# Nanobody replacements against a thiamine biosynthesis lipoprotein

Target, thiamine biosynthesis lipoprotein from Streptosporangiaceae: MAFPRFPGTTRVGRVLGLPLVVEARTALPARELGPLLNDAFRWLRRMEDAPDARLGEVLERLSRGLSTAGVVDHRVDAGNAVRVRGSARPGERWRIGVRDPRTGAVRKMLFAHDLAVATAGGLSSVESVTVVGPDLAAAEAHAGEIAAMPLLPARRYAARLGAEGPYQVLLVDAERRAVSTPGLARYAPTAWARRMAG

Starting nanobody, numbered sequentially along the chain: QVQLVESGGGLVQAGGSLRLSCAASGSDFSINLMGWYRQAPGKQRELVAVISNDGSTVYADSVEGRSTISSDNAKNTVYLQLSSLKPEDTAVYYCNAQVSYDYGSGALDTYWGQGTQVTVSS

The structures here are computed, so every effect on binding is a prediction rather than a measurement.

1. Asp54Ser, in the nanobody's CDR2, is predicted to impair binding severely. Asp54 rests against target Thr9 and Arg11 and forms a salt bridge with the arginine. With serine, the model cannot place the nanobody reliably, which suggests that this charge pairing helps anchor it. The starting design remains the baseline.

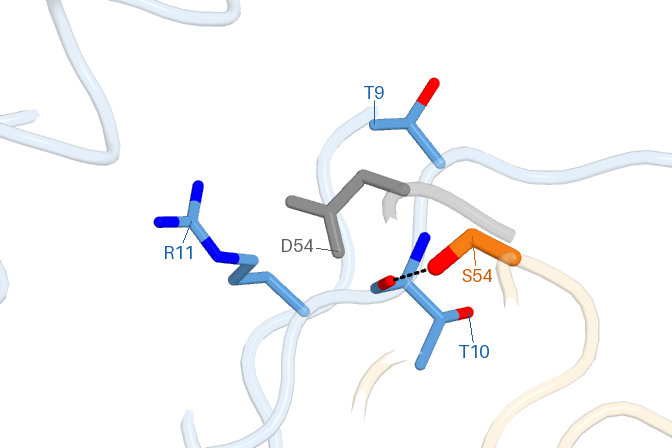
Asp54Ser beside target Thr9, Thr10 and Arg11, with the old side chain gray, the new one orange and target residues blue. The close-ups each come from a single predicted structure, whose polar contacts are dashed; the text follows the consensus of the predictions, so the two can differ.

2. Asn53Gln, also in CDR2, is predicted to impair binding and is set aside. Asn53 hydrogen-bonds to the target backbone at Gly8 and Thr10, whereas glutamine finds no lasting partner. Both carry an amide, so the extra methylene probably puts it out of register.

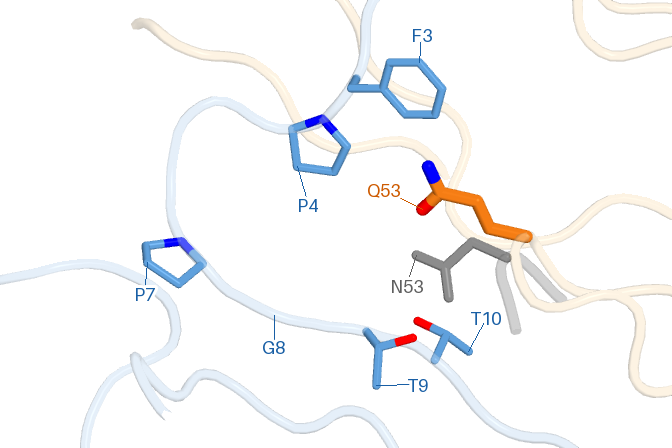
Asn53Gln near target Gly8, Thr9 and Thr10.

3. With Ser100Asp in CDR3, predicted binding is essentially unchanged. Serine only grazes target Pro7, while aspartate forms salt bridges with target Arg25 and Arg89 as the nanobody repositions. The cost of stripping water from these charges may cancel their attraction. Ser100 stays.

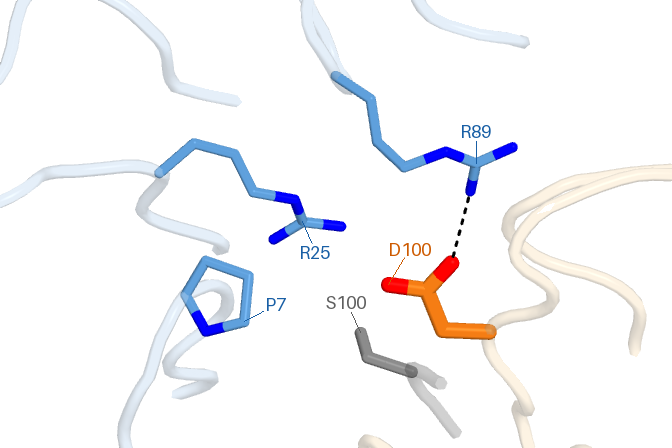
Ser100Asp with target Pro7, Arg25 and Arg89.

4. Val50Met, in CDR2, is predicted to improve binding and becomes the baseline. Valine lies against target Val12, and methionine reaches target Val21 instead. Its longer, flexible side chain plausibly fits this hydrophobic patch better. Nanobody Ser105 also gains a backbone hydrogen bond to target Arg89.

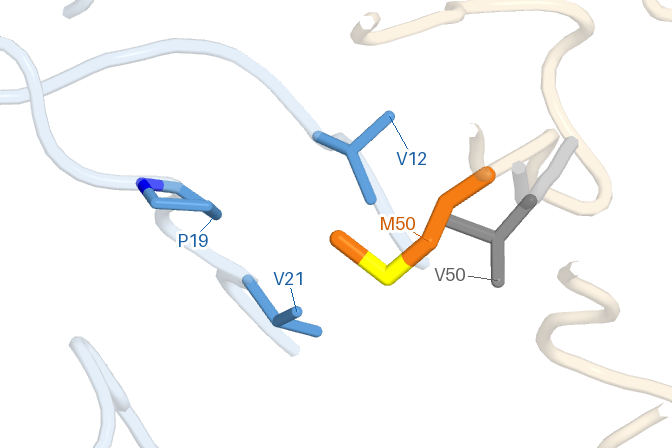
Val50Met among target Val12, Pro19 and Val21.

5. Ser52Ile, in CDR2, is predicted to impair binding sharply and is dropped. Ser52 nestles against target Thr10 and Val12 and hydrogen-bonds to the Thr10 backbone. Isoleucine has no hydroxyl and adds branched bulk, and either change could explain why no dependable binding arrangement emerges.

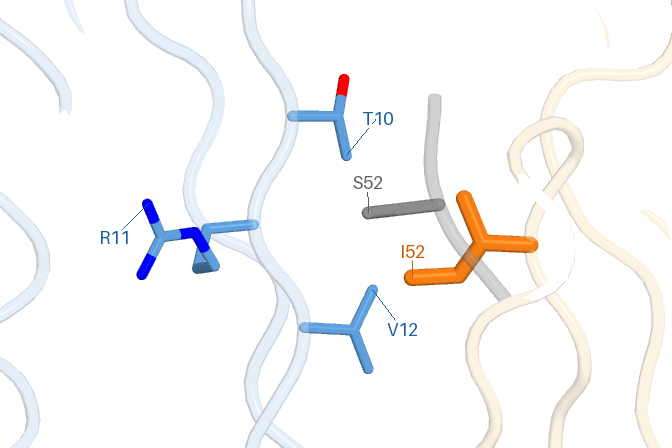
Ser52Ile beside target Thr10, Arg11 and Val12.

6. Ser52Tyr is also predicted to impair binding greatly, again leaving the nanobody's placement uncertain. Tyrosine has a hydroxyl, but at the far end of a large ring. Taken with isoleucine, this suggests that the space beside target Thr10 and Val12 suits only a small residue. The baseline keeps Ser52.

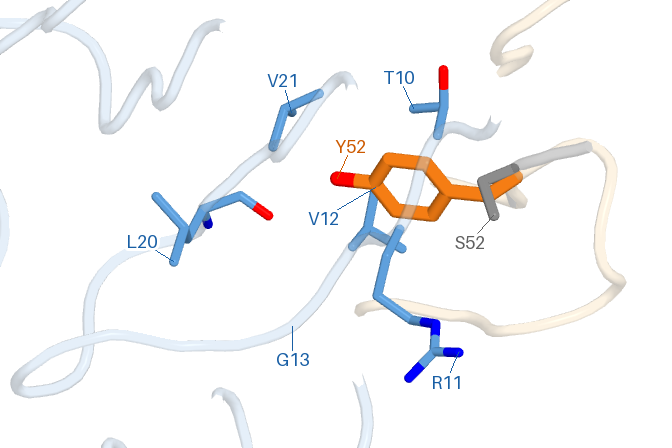
Ser52Tyr laid onto the earlier design's pose, with target Thr10, Arg11, Val12 and nearby residues.

7. Tyr59Glu, in CDR2, makes no appreciable difference to predicted binding and is not kept. Both residues hydrogen-bond to target Arg14 through their own backbone, which likely explains why such different side chains are interchangeable here.

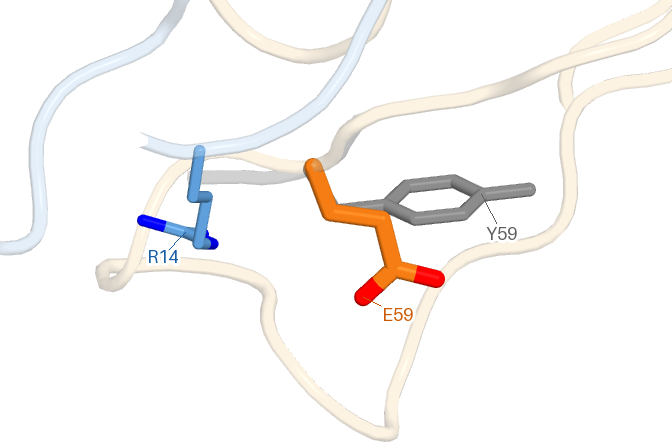
Tyr59Glu next to target Arg14.

8. Predicted binding holds about level with Leu108Tyr in CDR3. Leucine leans on target Glu23, whereas tyrosine lies against target Arg75 and hydrogen-bonds to it and to the target's Arg95 backbone. Nanobody Asp102 meanwhile trades its salt bridge with target Arg5 for a backbone hydrogen bond to Arg89. Gains and losses appear to balance, and Leu108 stays.

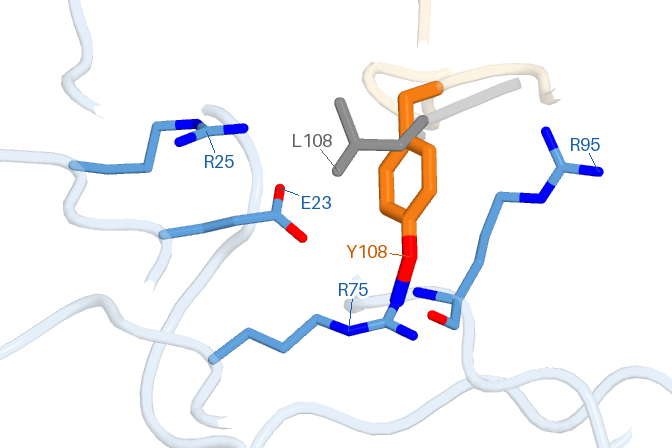
Leu108Tyr with target Glu23, Arg25, Arg75 and Arg95.

9. Val58Thr, in CDR2, is predicted to impair binding, so valine is retained. Threonine preserves valine's contact with target Val12 and Gly13 and adds a hydrogen bond to the Gly13 backbone, but nanobody Asp102 loses its hold on target Arg5. That distant loss may contribute, as may the cost of placing a hydroxyl against a nonpolar surface.

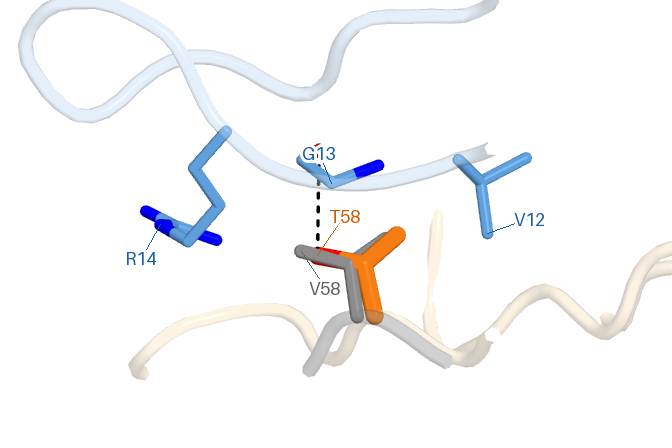
Val58Thr beside target Val12, Gly13 and Arg14.

10. Asp102Pro, in CDR3, is predicted to improve binding and is carried forward. Aspartate's contact and salt bridge with target Arg5 give way to a hydrogen bond from the proline backbone to target Arg89. Nanobody Ser105 loses its own bond to Arg89, while Asn32 gains one to target Thr10. The loop may settle better without the aspartate, though these exchanges do not clearly explain the gain.

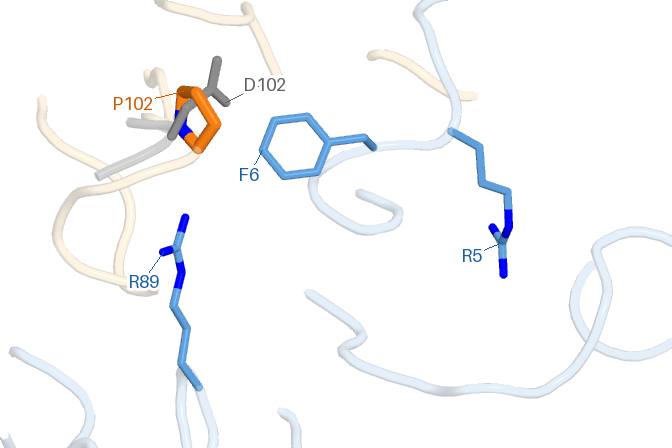
Asp102Pro with target Arg5, Phe6 and Arg89.

11. Ala107Ser, in CDR3, is predicted to improve binding and joins the baseline. Serine keeps alanine's contact with target Arg95 and adds a hydrogen bond to that residue's backbone, a likely benefit for very little added bulk. The gain comes even though nanobody Val58 loses contact with target Arg14 and Pro102 loses its bond to target Arg89.

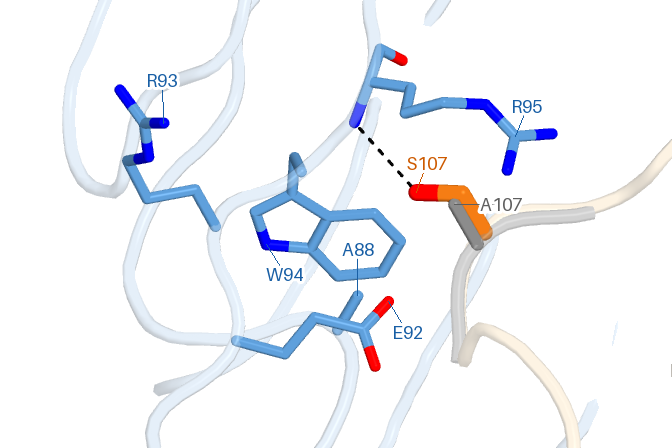
Ala107Ser near target Glu92, Arg93, Trp94 and Arg95.

12. Ser30Pro, in CDR1, is predicted to impair binding drastically and is discarded. Serine sits against target Phe6 and Pro7, but proline merely brushes Pro7. The nanobody moves, and its Gly104, Ser105 and Gly106 lose hydrogen bonds to target Arg89, Glu92 and Arg25, respectively. Proline's constrained backbone may reshape CDR1 enough to unseat CDR3 as well.

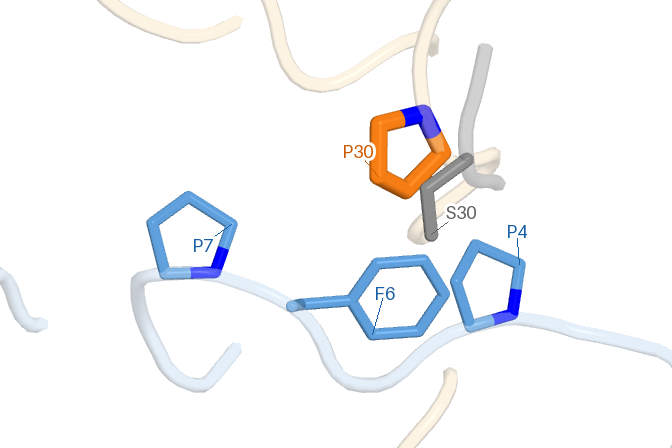
Ser30Pro beside target Pro4, Phe6 and Pro7.

13. Asn53Lys is predicted to impair binding, and the baseline stands. Lysine gives up asparagine's hydrogen bonds to the target backbone at Gly8 and Thr10 and brings a positive charge near target Arg5. Nanobody Ser30 and Asp54 lose some packing, while Gln44 and Val58 gain some. As with glutamine, excess length is a plausible cause, here compounded by repulsion.

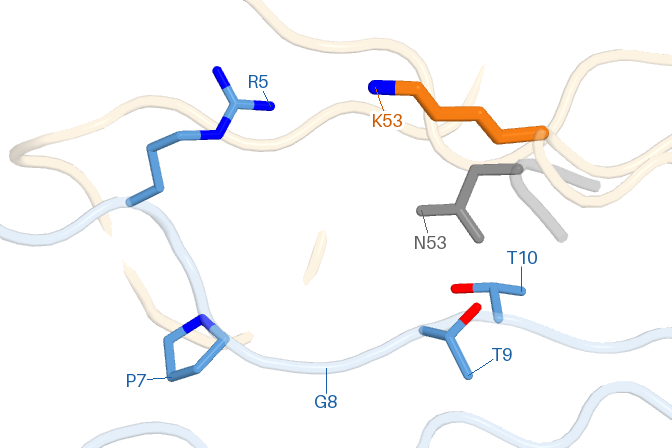
Asn53Lys with target Arg5, Gly8 and Thr10.

14. Leu108Asp is predicted to impair binding and is not adopted. In this baseline, leucine contacts target Glu23 and makes a backbone hydrogen bond to target Arg95, which aspartate only skims. Hydrogen bonds elsewhere are reshuffled. Since tyrosine is tolerated, the position seems to favor a bulky, uncharged residue, and the acidic Glu23 may repel a carboxylate.

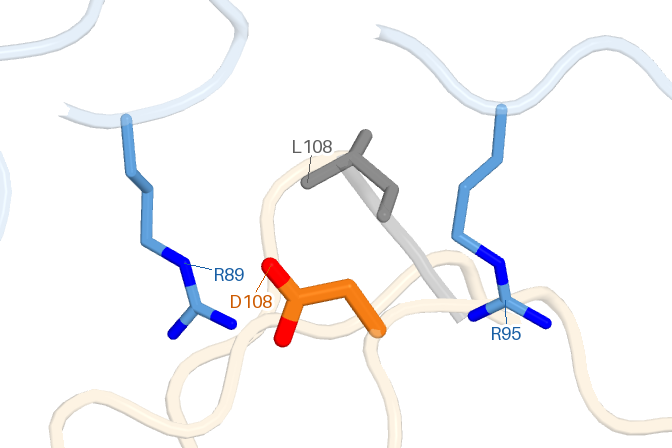
Leu108Asp near target Arg89 and Arg95, with the old nanobody laid onto the new pose.

15. Leu33Arg, in CDR1, is predicted to impair binding, so leucine remains. Both side chains touch target Val21, but with arginine present, nanobody Met50 moves from Val21 to target Val12, and nanobody Asn32 and Ser105 lose hydrogen bonds. A long, charged side chain probably disturbs this hydrophobic cluster.

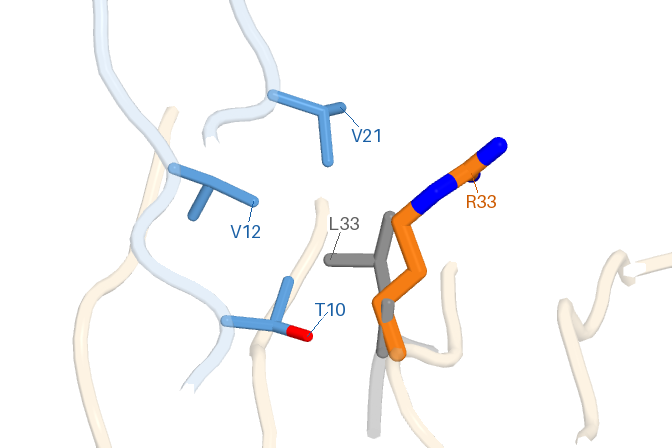
Leu33Arg among target Thr10, Val12 and Val21.

16. Ser56Ala, in CDR2, is predicted to impair binding and is left behind. Serine fits against target Val12 and hydrogen-bonds to its backbone, while alanine makes only glancing contact with Arg11 and Val12. Nanobody Ser52 picks up a bond to that backbone, but Met50, Asn53 and Asp54 lose contacts. The hydroxyl apparently helps keep CDR2 aligned.

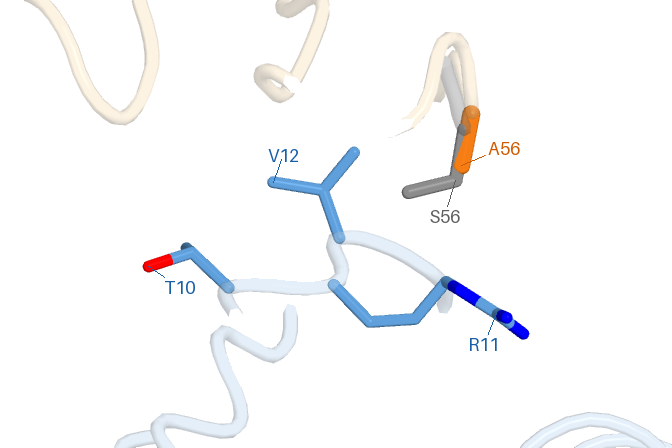
Ser56Ala beside target Thr10, Arg11 and Val12.

17. Thr57Val, in CDR2, leaves predicted binding about where it is. Either residue makes only marginal contact with target Val12, so swapping a hydroxyl for a methyl probably has little to act on. The baseline keeps threonine.

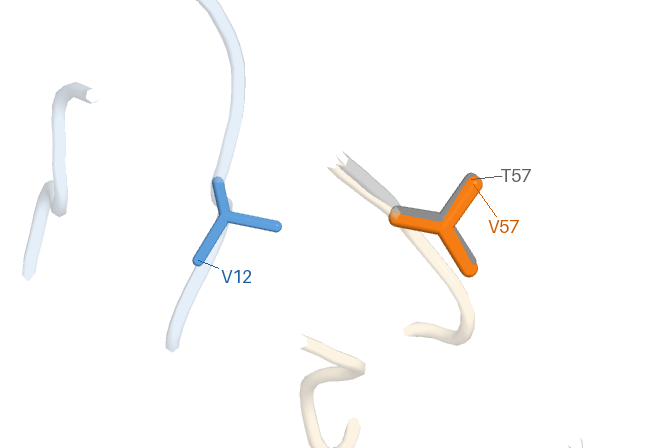
Thr57Val near target Val12.

18. Pro102Tyr has no clear effect on predicted binding, and proline stays. In this baseline, proline rests against target Phe6. Tyrosine does too, adding a backbone hydrogen bond to target Arg89, while nanobody Leu33 gains contact with target Val12. The tie suggests that an uncharged ring near Phe6 matters more than proline's rigidity.

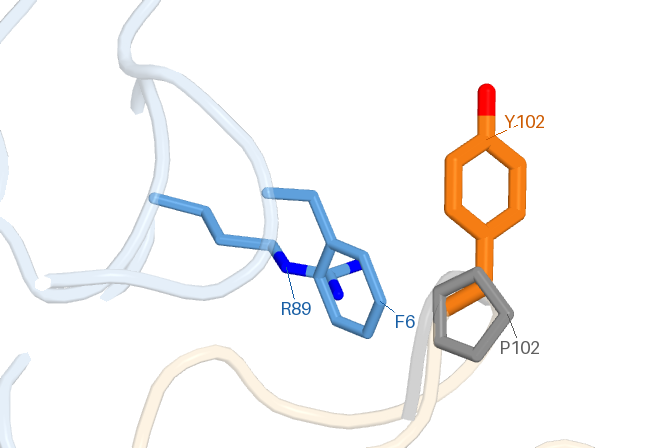
Pro102Tyr with target Phe6 and Arg89.

The best design is the baseline reached in round 11, carrying Val50Met, Asp102Pro and Ala107Ser. It is predicted to bind far better than the starting nanobody, with a confidently modeled interface.

Final nanobody: QVQLVESGGGLVQAGGSLRLSCAASGSDFSINLMGWYRQAPGKQRELVAMISNDGSTVYADSVEGRSTISSDNAKNTVYLQLSSLKPEDTAVYYCNAQVSYPYGSGSLDTYWGQGTQVTVSS

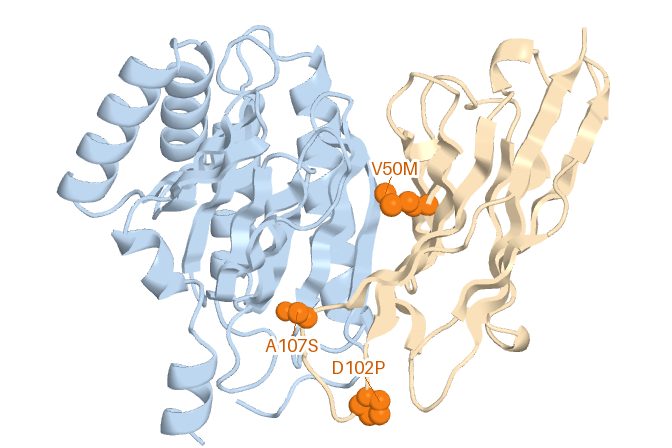
The whole final complex, with the target pale blue, the nanobody pale orange and side chains that differ from the start as orange spheres.

Against this target, the predictions favor a CDR2 that closely follows the stretch from target Gly8 to Arg14. The nanobody's short, polar Ser52, Asn53 and Ser56 hydrogen-bond to the target backbone there, and its Asp54 supplies a negative charge for target Arg11. Framework Asp61 and Glu64 pair with target Arg14, though neither is varied here. Beside these polar contacts, hydrophobic side chains are favored: nanobody Leu33 and Met50 against target Val21, and Val58 against target Val12.

In CDR3, the predictions favor proline or tyrosine at 102 near target Phe6, serine at 107 for the target's Arg95 backbone, and a bulky, uncharged residue at 108. Nanobody Asp109 adds a salt bridge to Arg95. Positions 57, 59 and 100 tolerate the replacements tried.

The changes to avoid in the nanobody are bulk at 52, longer side chains at 53, loss of the acid at 54 or the hydroxyl at 56, proline at 30, threonine at 58, arginine at 33 and aspartate at 108. Although the target surface is rich in arginine, none of the added acidic residues is predicted to improve binding, so close fit appears to count for more than extra charge.